The target was a MEDS domain-containing protein from Clostridium.

Target sequence: MNTELGKHISFYYYGEDHMVINLYKYIKDSVKNNNFIFLYIEDSIYNLVLDSLSETERYMVGKIDLDKIIMNNSKDNSEFISKCLNNYKIQKQEQGFTNIKLIFDAKRIIQETSINLFKSFASYCFDVISKEKIEILTVYDFGEYMVKGKYINDEIIKVSYIEHTHRMFANEVLPIREFENQRYLA

Starting binder sequence: YPFTAASLNFVIKYVKKLGKEAEKRVAEGDNVPVVIILASFFIEDMYTVFVDDVFEYLDENGTGSDEQKRMAAAATTLKAVLEKLKDYLDKAAS

All structures and binding outcomes described here were computational predictions, not measurements.

## Variant 1: V11Y/E21Y

V11Y/E21Y left the modelled interface about level with the starting design, which remained the running best. In the binder's first helix, Val11 had only grazed target Asp17, whereas Tyr11 lay against it and hydrogen-bonded to the backbone at target Tyr14 and His18. Binder Tyr21 kept the contact of Glu21 with target Val147, but lost its hydrogen bond to Tyr14 and its contact with Met146. The gains and losses may have offset each other.

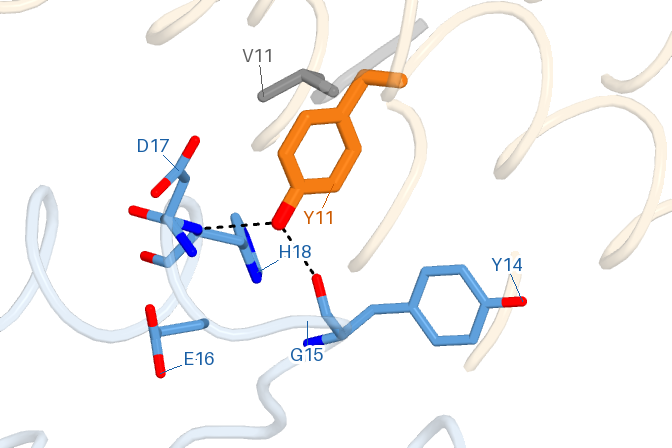
V11Y beside target Tyr14, Asp17 and His18, with the old side chain in gray, the new one in orange and target residues in blue. Throughout, dashed lines are the polar contacts of just the one model drawn; the text goes by what most predictions agree on, which may be fewer bonds.

## Variant 2: F10Q/I37D

With F10Q/I37D the modelled interface improved, and both edits were carried forward. In the binder's second helix, Ile37 had rested against target Gln182 and Tyr184. Asp37 instead formed a salt bridge with target Arg167, hydrogen-bonded to Tyr161 and touched Asn181. Binder position 10, in the first helix, only brushed target Asp17 before and after. Removing hydrophobic side chains from polar surroundings may have helped, but neither edit was tested alone.

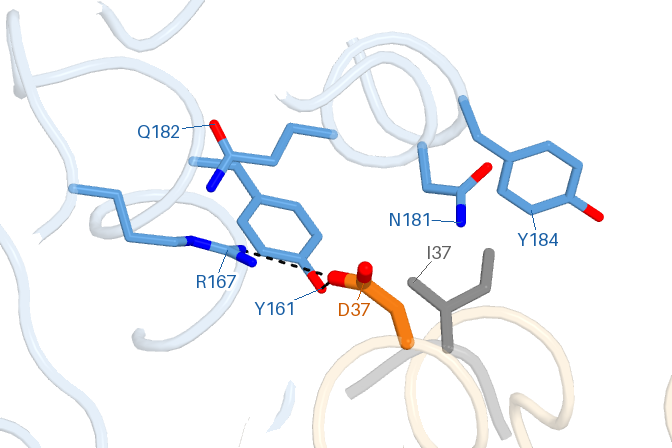
I37D with target Tyr161, Arg167, Asn181, Gln182 and Tyr184.

## Variant 3: D37E

D37E made no appreciable difference to the modelled interface and was not retained. The longer glutamate kept the hydrogen bond to target Tyr161 but formed its salt bridge with target Arg183 instead of Arg167. With an arginine within reach of each acid, this part of the target appeared to accept either length.

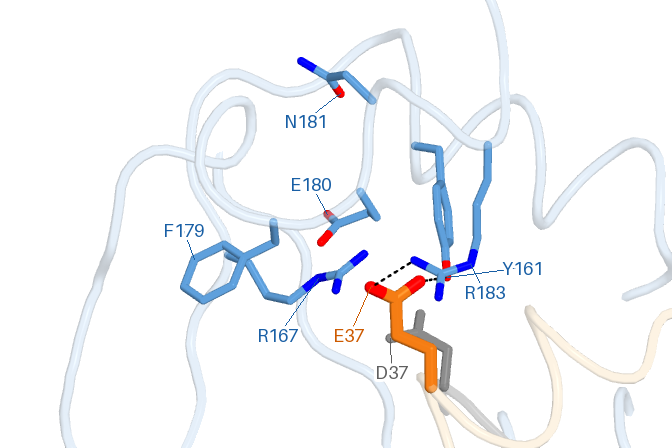
D37E with target Tyr161, Arg167, Asn181 and Arg183.

## Variant 4: Y14D/F41E

Y14D/F41E improved the modelled interface and became the running best. In the second helix, binder Phe41 had contacted target Phe11, Tyr12 and the stretch from Arg167 to Phe169. Glu41 lay against target Phe169 and Phe179 and formed a salt bridge with Arg167, while binder Asp37 lost its own bridge to that arginine.

In the first helix, binder Asp14 kept the former tyrosine's contact with target Tyr14, lost Gly15 and sat near the like charge of Asp17. Binder Ser7 also gained a hydrogen bond to target Asp17. The charge pairing at position 41 was a plausible contributor, although the effects of the edits could not be separated.

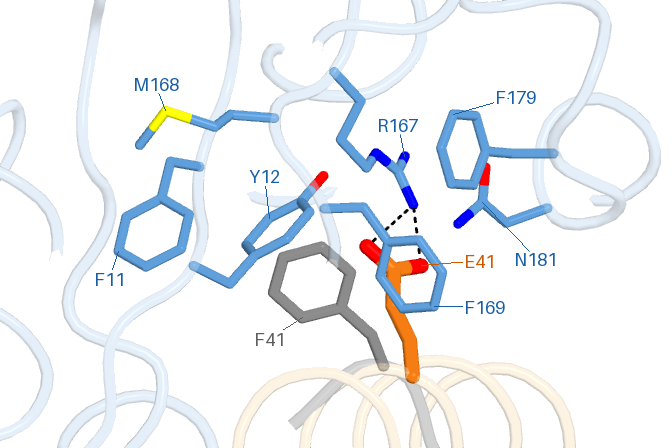
F41E with target Phe11, Tyr12, Arg167, Phe169 and Phe179.

## Variant 5: Y1F/E23K

After Y1F/E23K the modelled interface was essentially unchanged, and the running best stood. Neither binder position 1, in the N-terminal loop, nor position 23, in the first helix, made steady contact with the target before or after. That probably explained why even a charge reversal was tolerated.

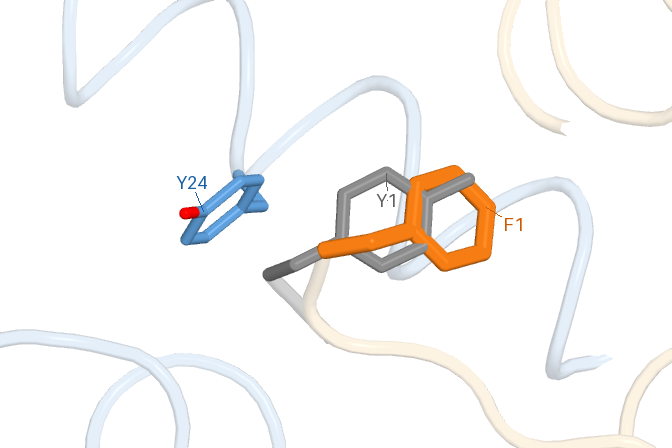
Y1F shown with target Tyr24.

## Variant 6: E21D/D53S

E21D/D53S had little effect on the modelled interface, so it was set aside. The shorter binder Asp21 preserved the hydrogen bond to target Tyr14 and the contact with Met146, but no longer reached Val147. In the second helix, binder Ser53 gave up the aspartate's salt bridge with target Lys25 and hydrogen bond to Asn171. Those bonds seemed dispensable, at least in this combination.

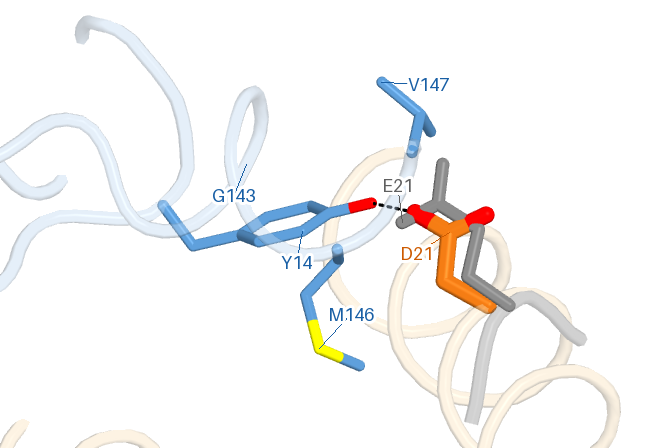
E21D with target Tyr14, Met146 and Val147.

## Variant 7: F42V

The single edit F42V improved the modelled interface and was carried forward. In the second helix, binder Phe42 had leaned on target Tyr14 and His18, whereas Val42 settled against target Tyr12 and Phe142. Nearby, binder Asp45 gained contact with target Phe11, and binder Met46 with target Tyr14. A compact hydrophobic side chain probably fitted among these aromatic residues better than another ring, letting its neighbours on the helix engage.

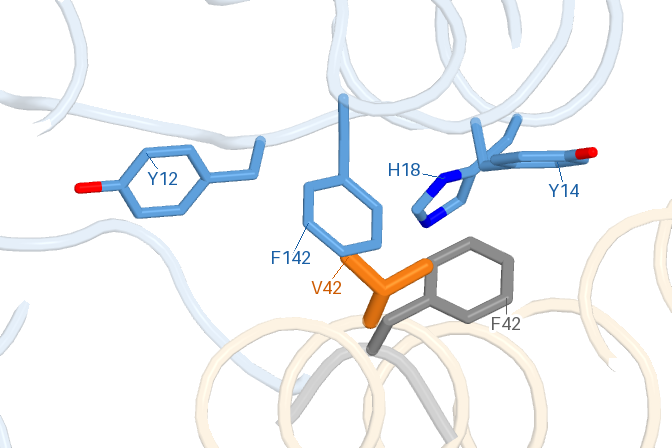
F42V among target Tyr12, Tyr14, His18 and Phe142.

## Variant 8: D37A

With D37A the modelled interface held steady, and the running best kept its aspartate. By this stage binder Asp37 hydrogen-bonded to target Asn181, while the alanine only skimmed target Gln182, which gained a hydrogen bond from binder Glu41. An acid at position 37 therefore appeared unnecessary in this background. The earlier gain from F10Q/I37D may have owed something to removing isoleucine or to the edit at position 10.

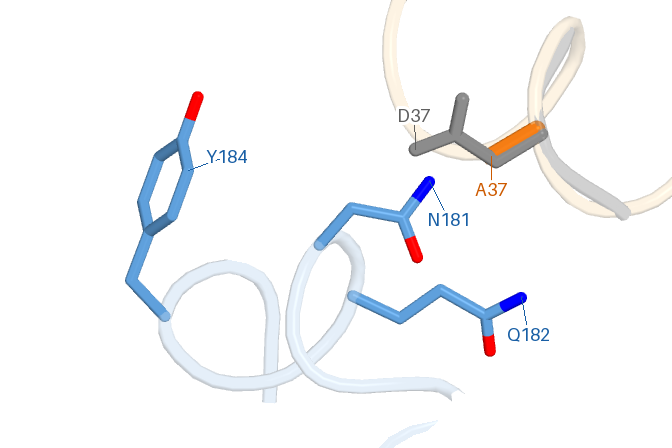
D37A with target Asn181, Gln182 and Tyr184.

## Variant 9: V34L

V34L gave a modelled interface comparable to that of the running best and was not adopted. Near the start of the second helix, binder Val34 had touched target Tyr145 and Tyr161, and leucine met target Tyr184 instead. Binder Asn31 lost its hydrogen bond to target Tyr145, while binder Val35 gained contact with that ring. The extra bulk seemed merely to redistribute the contacts.

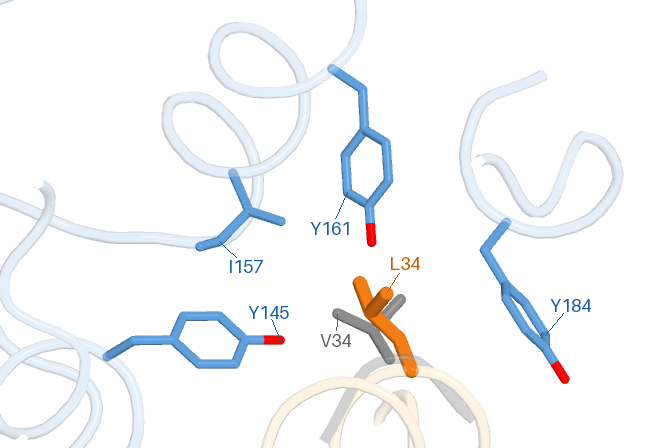
V34L with target Tyr145, Ile157, Tyr161 and Tyr184.

## Variant 10: S7T

Under S7T the modelled interface neither improved nor deteriorated, and serine was kept. In the first helix, binder Ser7 had hydrogen-bonded to target Asp17. Threonine touched the same residue without forming that bond, despite having a hydroxyl of its own, which suggested that the bond contributed little.

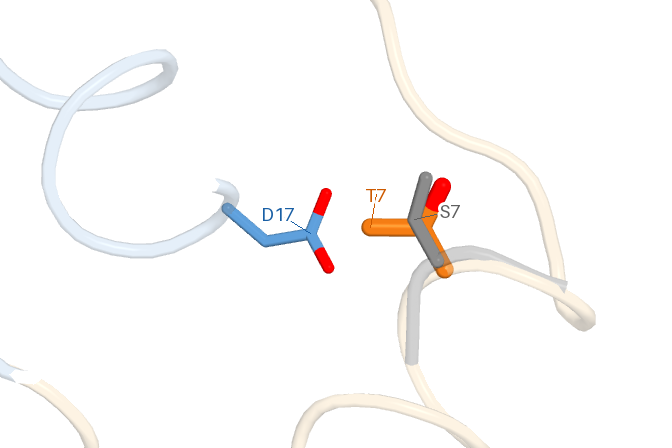
S7T beside target Asp17.

## Variant 11: Y1L/E21N

Y1L/E21N left the modelled interface much as it was, and neither edit was retained. Binder Tyr1 had made only marginal contact with target Ile21, and leucine had no consistent partner. Binder Asn21 lost target Val147 but still hydrogen-bonded to Tyr14 and touched Met146, so a neutral amide could apparently stand in for the acid.

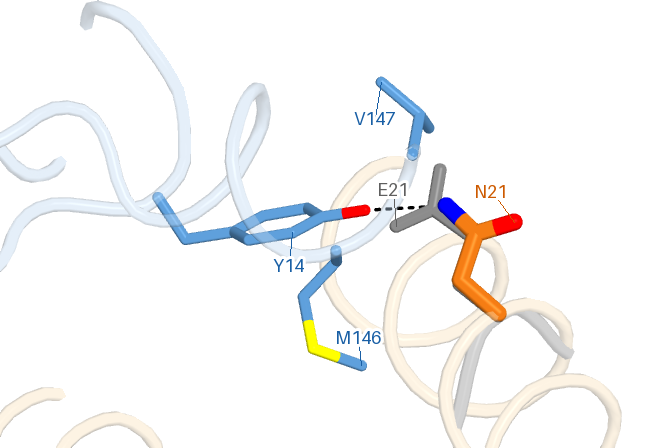
E21N with target Tyr14, Met146 and Val147.

## Variant 12: F3V

F3V produced no clear change in the modelled interface and was dropped. In the N-terminal loop, binder Phe3 had reached target Asp17 and Ile21, and valine kept only Ile21. Binder Pro2 gained contacts with target Val20 and Ser52, so the loop may have adjusted around the smaller hydrophobic residue.

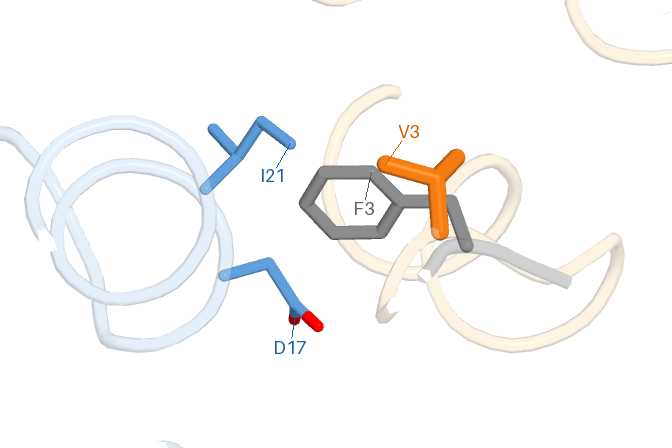
F3V with target Asp17 and Ile21.

## Variant 13: F50W

With F50W the modelled interface stayed on a par with the running best, which kept phenylalanine. In the second helix, binder Phe50 had covered target Asp17, His18 and Ile21. Tryptophan retained Asp17 and Ile21 but lost His18. The larger ring appeared to be accommodated without offering any advantage.

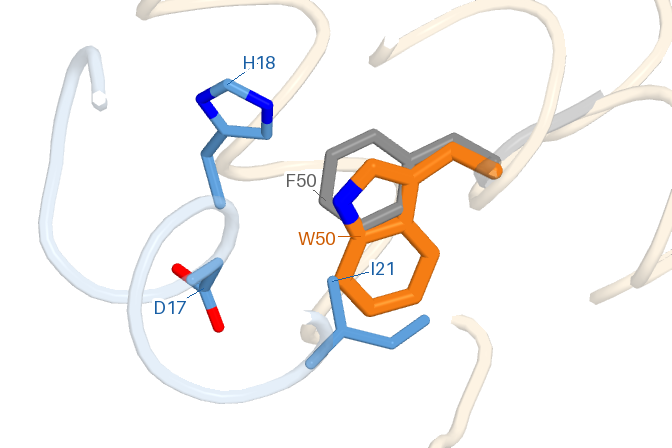
F50W with target Asp17, His18 and Ile21.

## Variant 14: E21W/D45K

E21W/D45K caused the modelled interface to deteriorate, and both edits were discarded. In the second helix, binder Asp45 had hydrogen-bonded to target His18, Asn22 and the backbone of Ala170. Lysine lost these bonds, lying along target Phe11, Met168 and Phe169 and bonding to the Met168 backbone.

Binder Trp21 contacted target Phe142, Tyr145 and Met146 and bonded to the Met146 backbone, but the hydrogen bonds from binder positions 18 and 21 to target Tyr14 disappeared. A charged lysine side chain cannot accept hydrogen bonds as aspartate does, which offered a likely explanation, though the bulky tryptophan may have contributed.

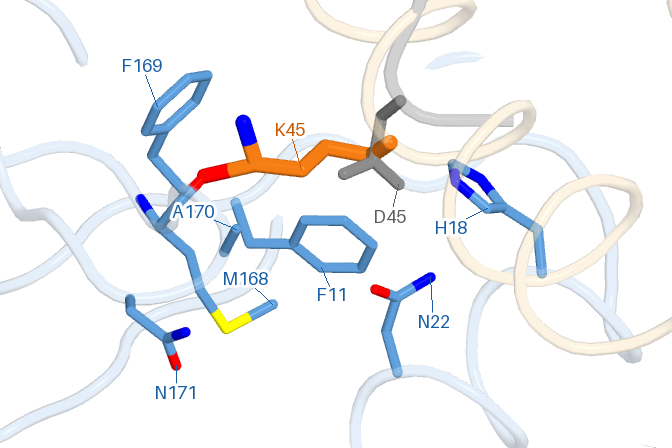
D45K with target Phe11, His18, Asn22, Met168, Phe169 and Ala170.

## Variant 15: S7I

The modelled interface was indifferent to S7I, which was not carried forward. Isoleucine replaced the hydrogen bond to target Asp17 with simple contact, and binder Phe3 and Val11 no longer touched that aspartate. Together with S7T, this indicated that binder position 7 did not require a hydrogen bond.

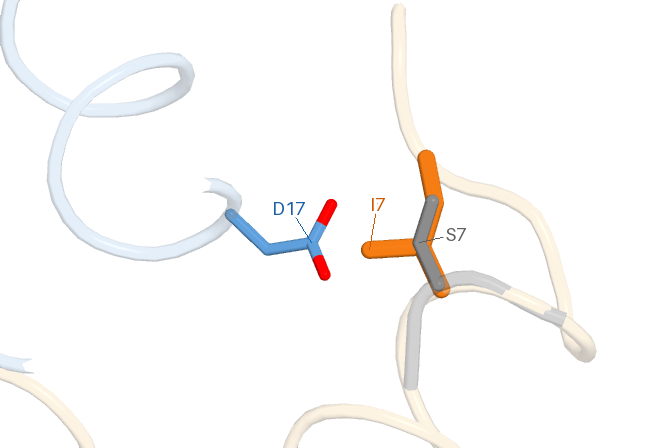
S7I beside target Asp17.

## Variant 16: V35R/D45S

With V35R/D45S the modelled interface deteriorated, leaving the running best in place. Early in the second helix, binder Arg35 kept the valine's contact with target Met146 and added a hydrogen bond to the Tyr145 backbone, a bond that binder Arg25 lost. Binder Ser45 still bonded to target His18 but no longer reached Asn22, Ala170 or Phe11. A second setback on replacing Asp45 pointed to the value of its hydrogen bonds, although an accompanying edit again prevented firm attribution.

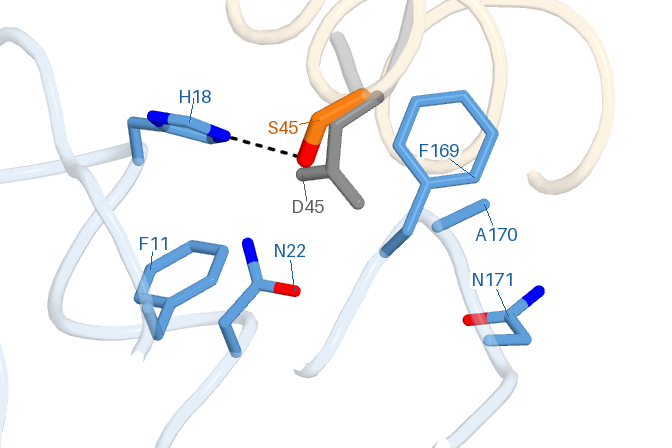
D45S with target Phe11, His18, Asn22 and Ala170.

## Variant 17: F3L/D53E

F3L/D53E left the modelled interface about the same and was not adopted. Binder Leu3, like valine before it, kept target Ile21 and lost Asp17. Binder Glu53 reproduced the aspartate's salt bridge with target Lys25 and hydrogen bond to Asn171. Both edits conserved the local chemistry, consistent with the neutral result.

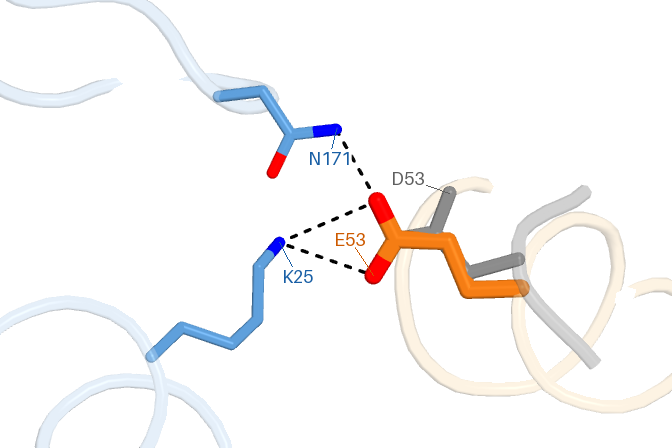
D53E with target Lys25 and Asn171.

## Final design and target preferences

The best design overall was variant 7, which carried F10Q/Y14D/I37D/F41E/F42V. Its modelled interface was greatly improved over the start and was predicted with confidence.

Final binder sequence: YPFTAASLNQVIKDVKKLGKEAEKRVAEGDNVPVVIDLASEVIEDMYTVFVDDVFEYLDENGTGSDEQKRMAAAATTLKAVLEKLKDYLDKAAS

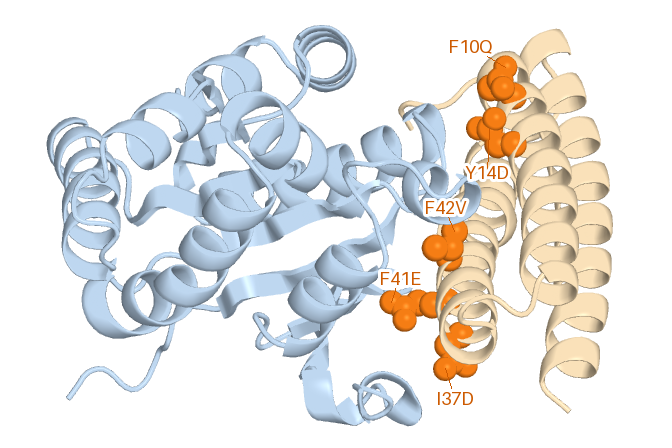
The whole final complex, with the target in pale blue, the binder in pale orange and side chains that differ from the start as orange spheres.

The predictions favored an interface carried mainly by the binder's second helix. The clearest preference was for compact, hydrophobic valine over phenylalanine at binder position 42, which joined binder Leu38 against target Tyr12 and Phe142. Paired edits also supported glutamate at position 41, facing target Arg167, and aspartate at position 45, linking target His18, Asn22 and the Ala170 backbone. Either phenylalanine or tryptophan served at position 50, against target Ile21.

On the first helix, binder Leu18 and Glu21 met target Tyr14 and Met146, and aspartate or asparagine at position 21 preserved the hydrogen bond. Binder position 3 accepted several hydrophobic residues, position 37 accepted either acid or alanine, and positions 1, 7, 23, 34 and 53 tolerated the edits tried. The predictions argued against a bulky ring at position 42 and, less certainly, against lysine or serine at position 45 and the accompanying Trp21 and Arg35. Overall, they favored modestly sized hydrophobic side chains against the target's aromatic patch, flanked by acids placed to meet its arginine and hydrogen-bond donors.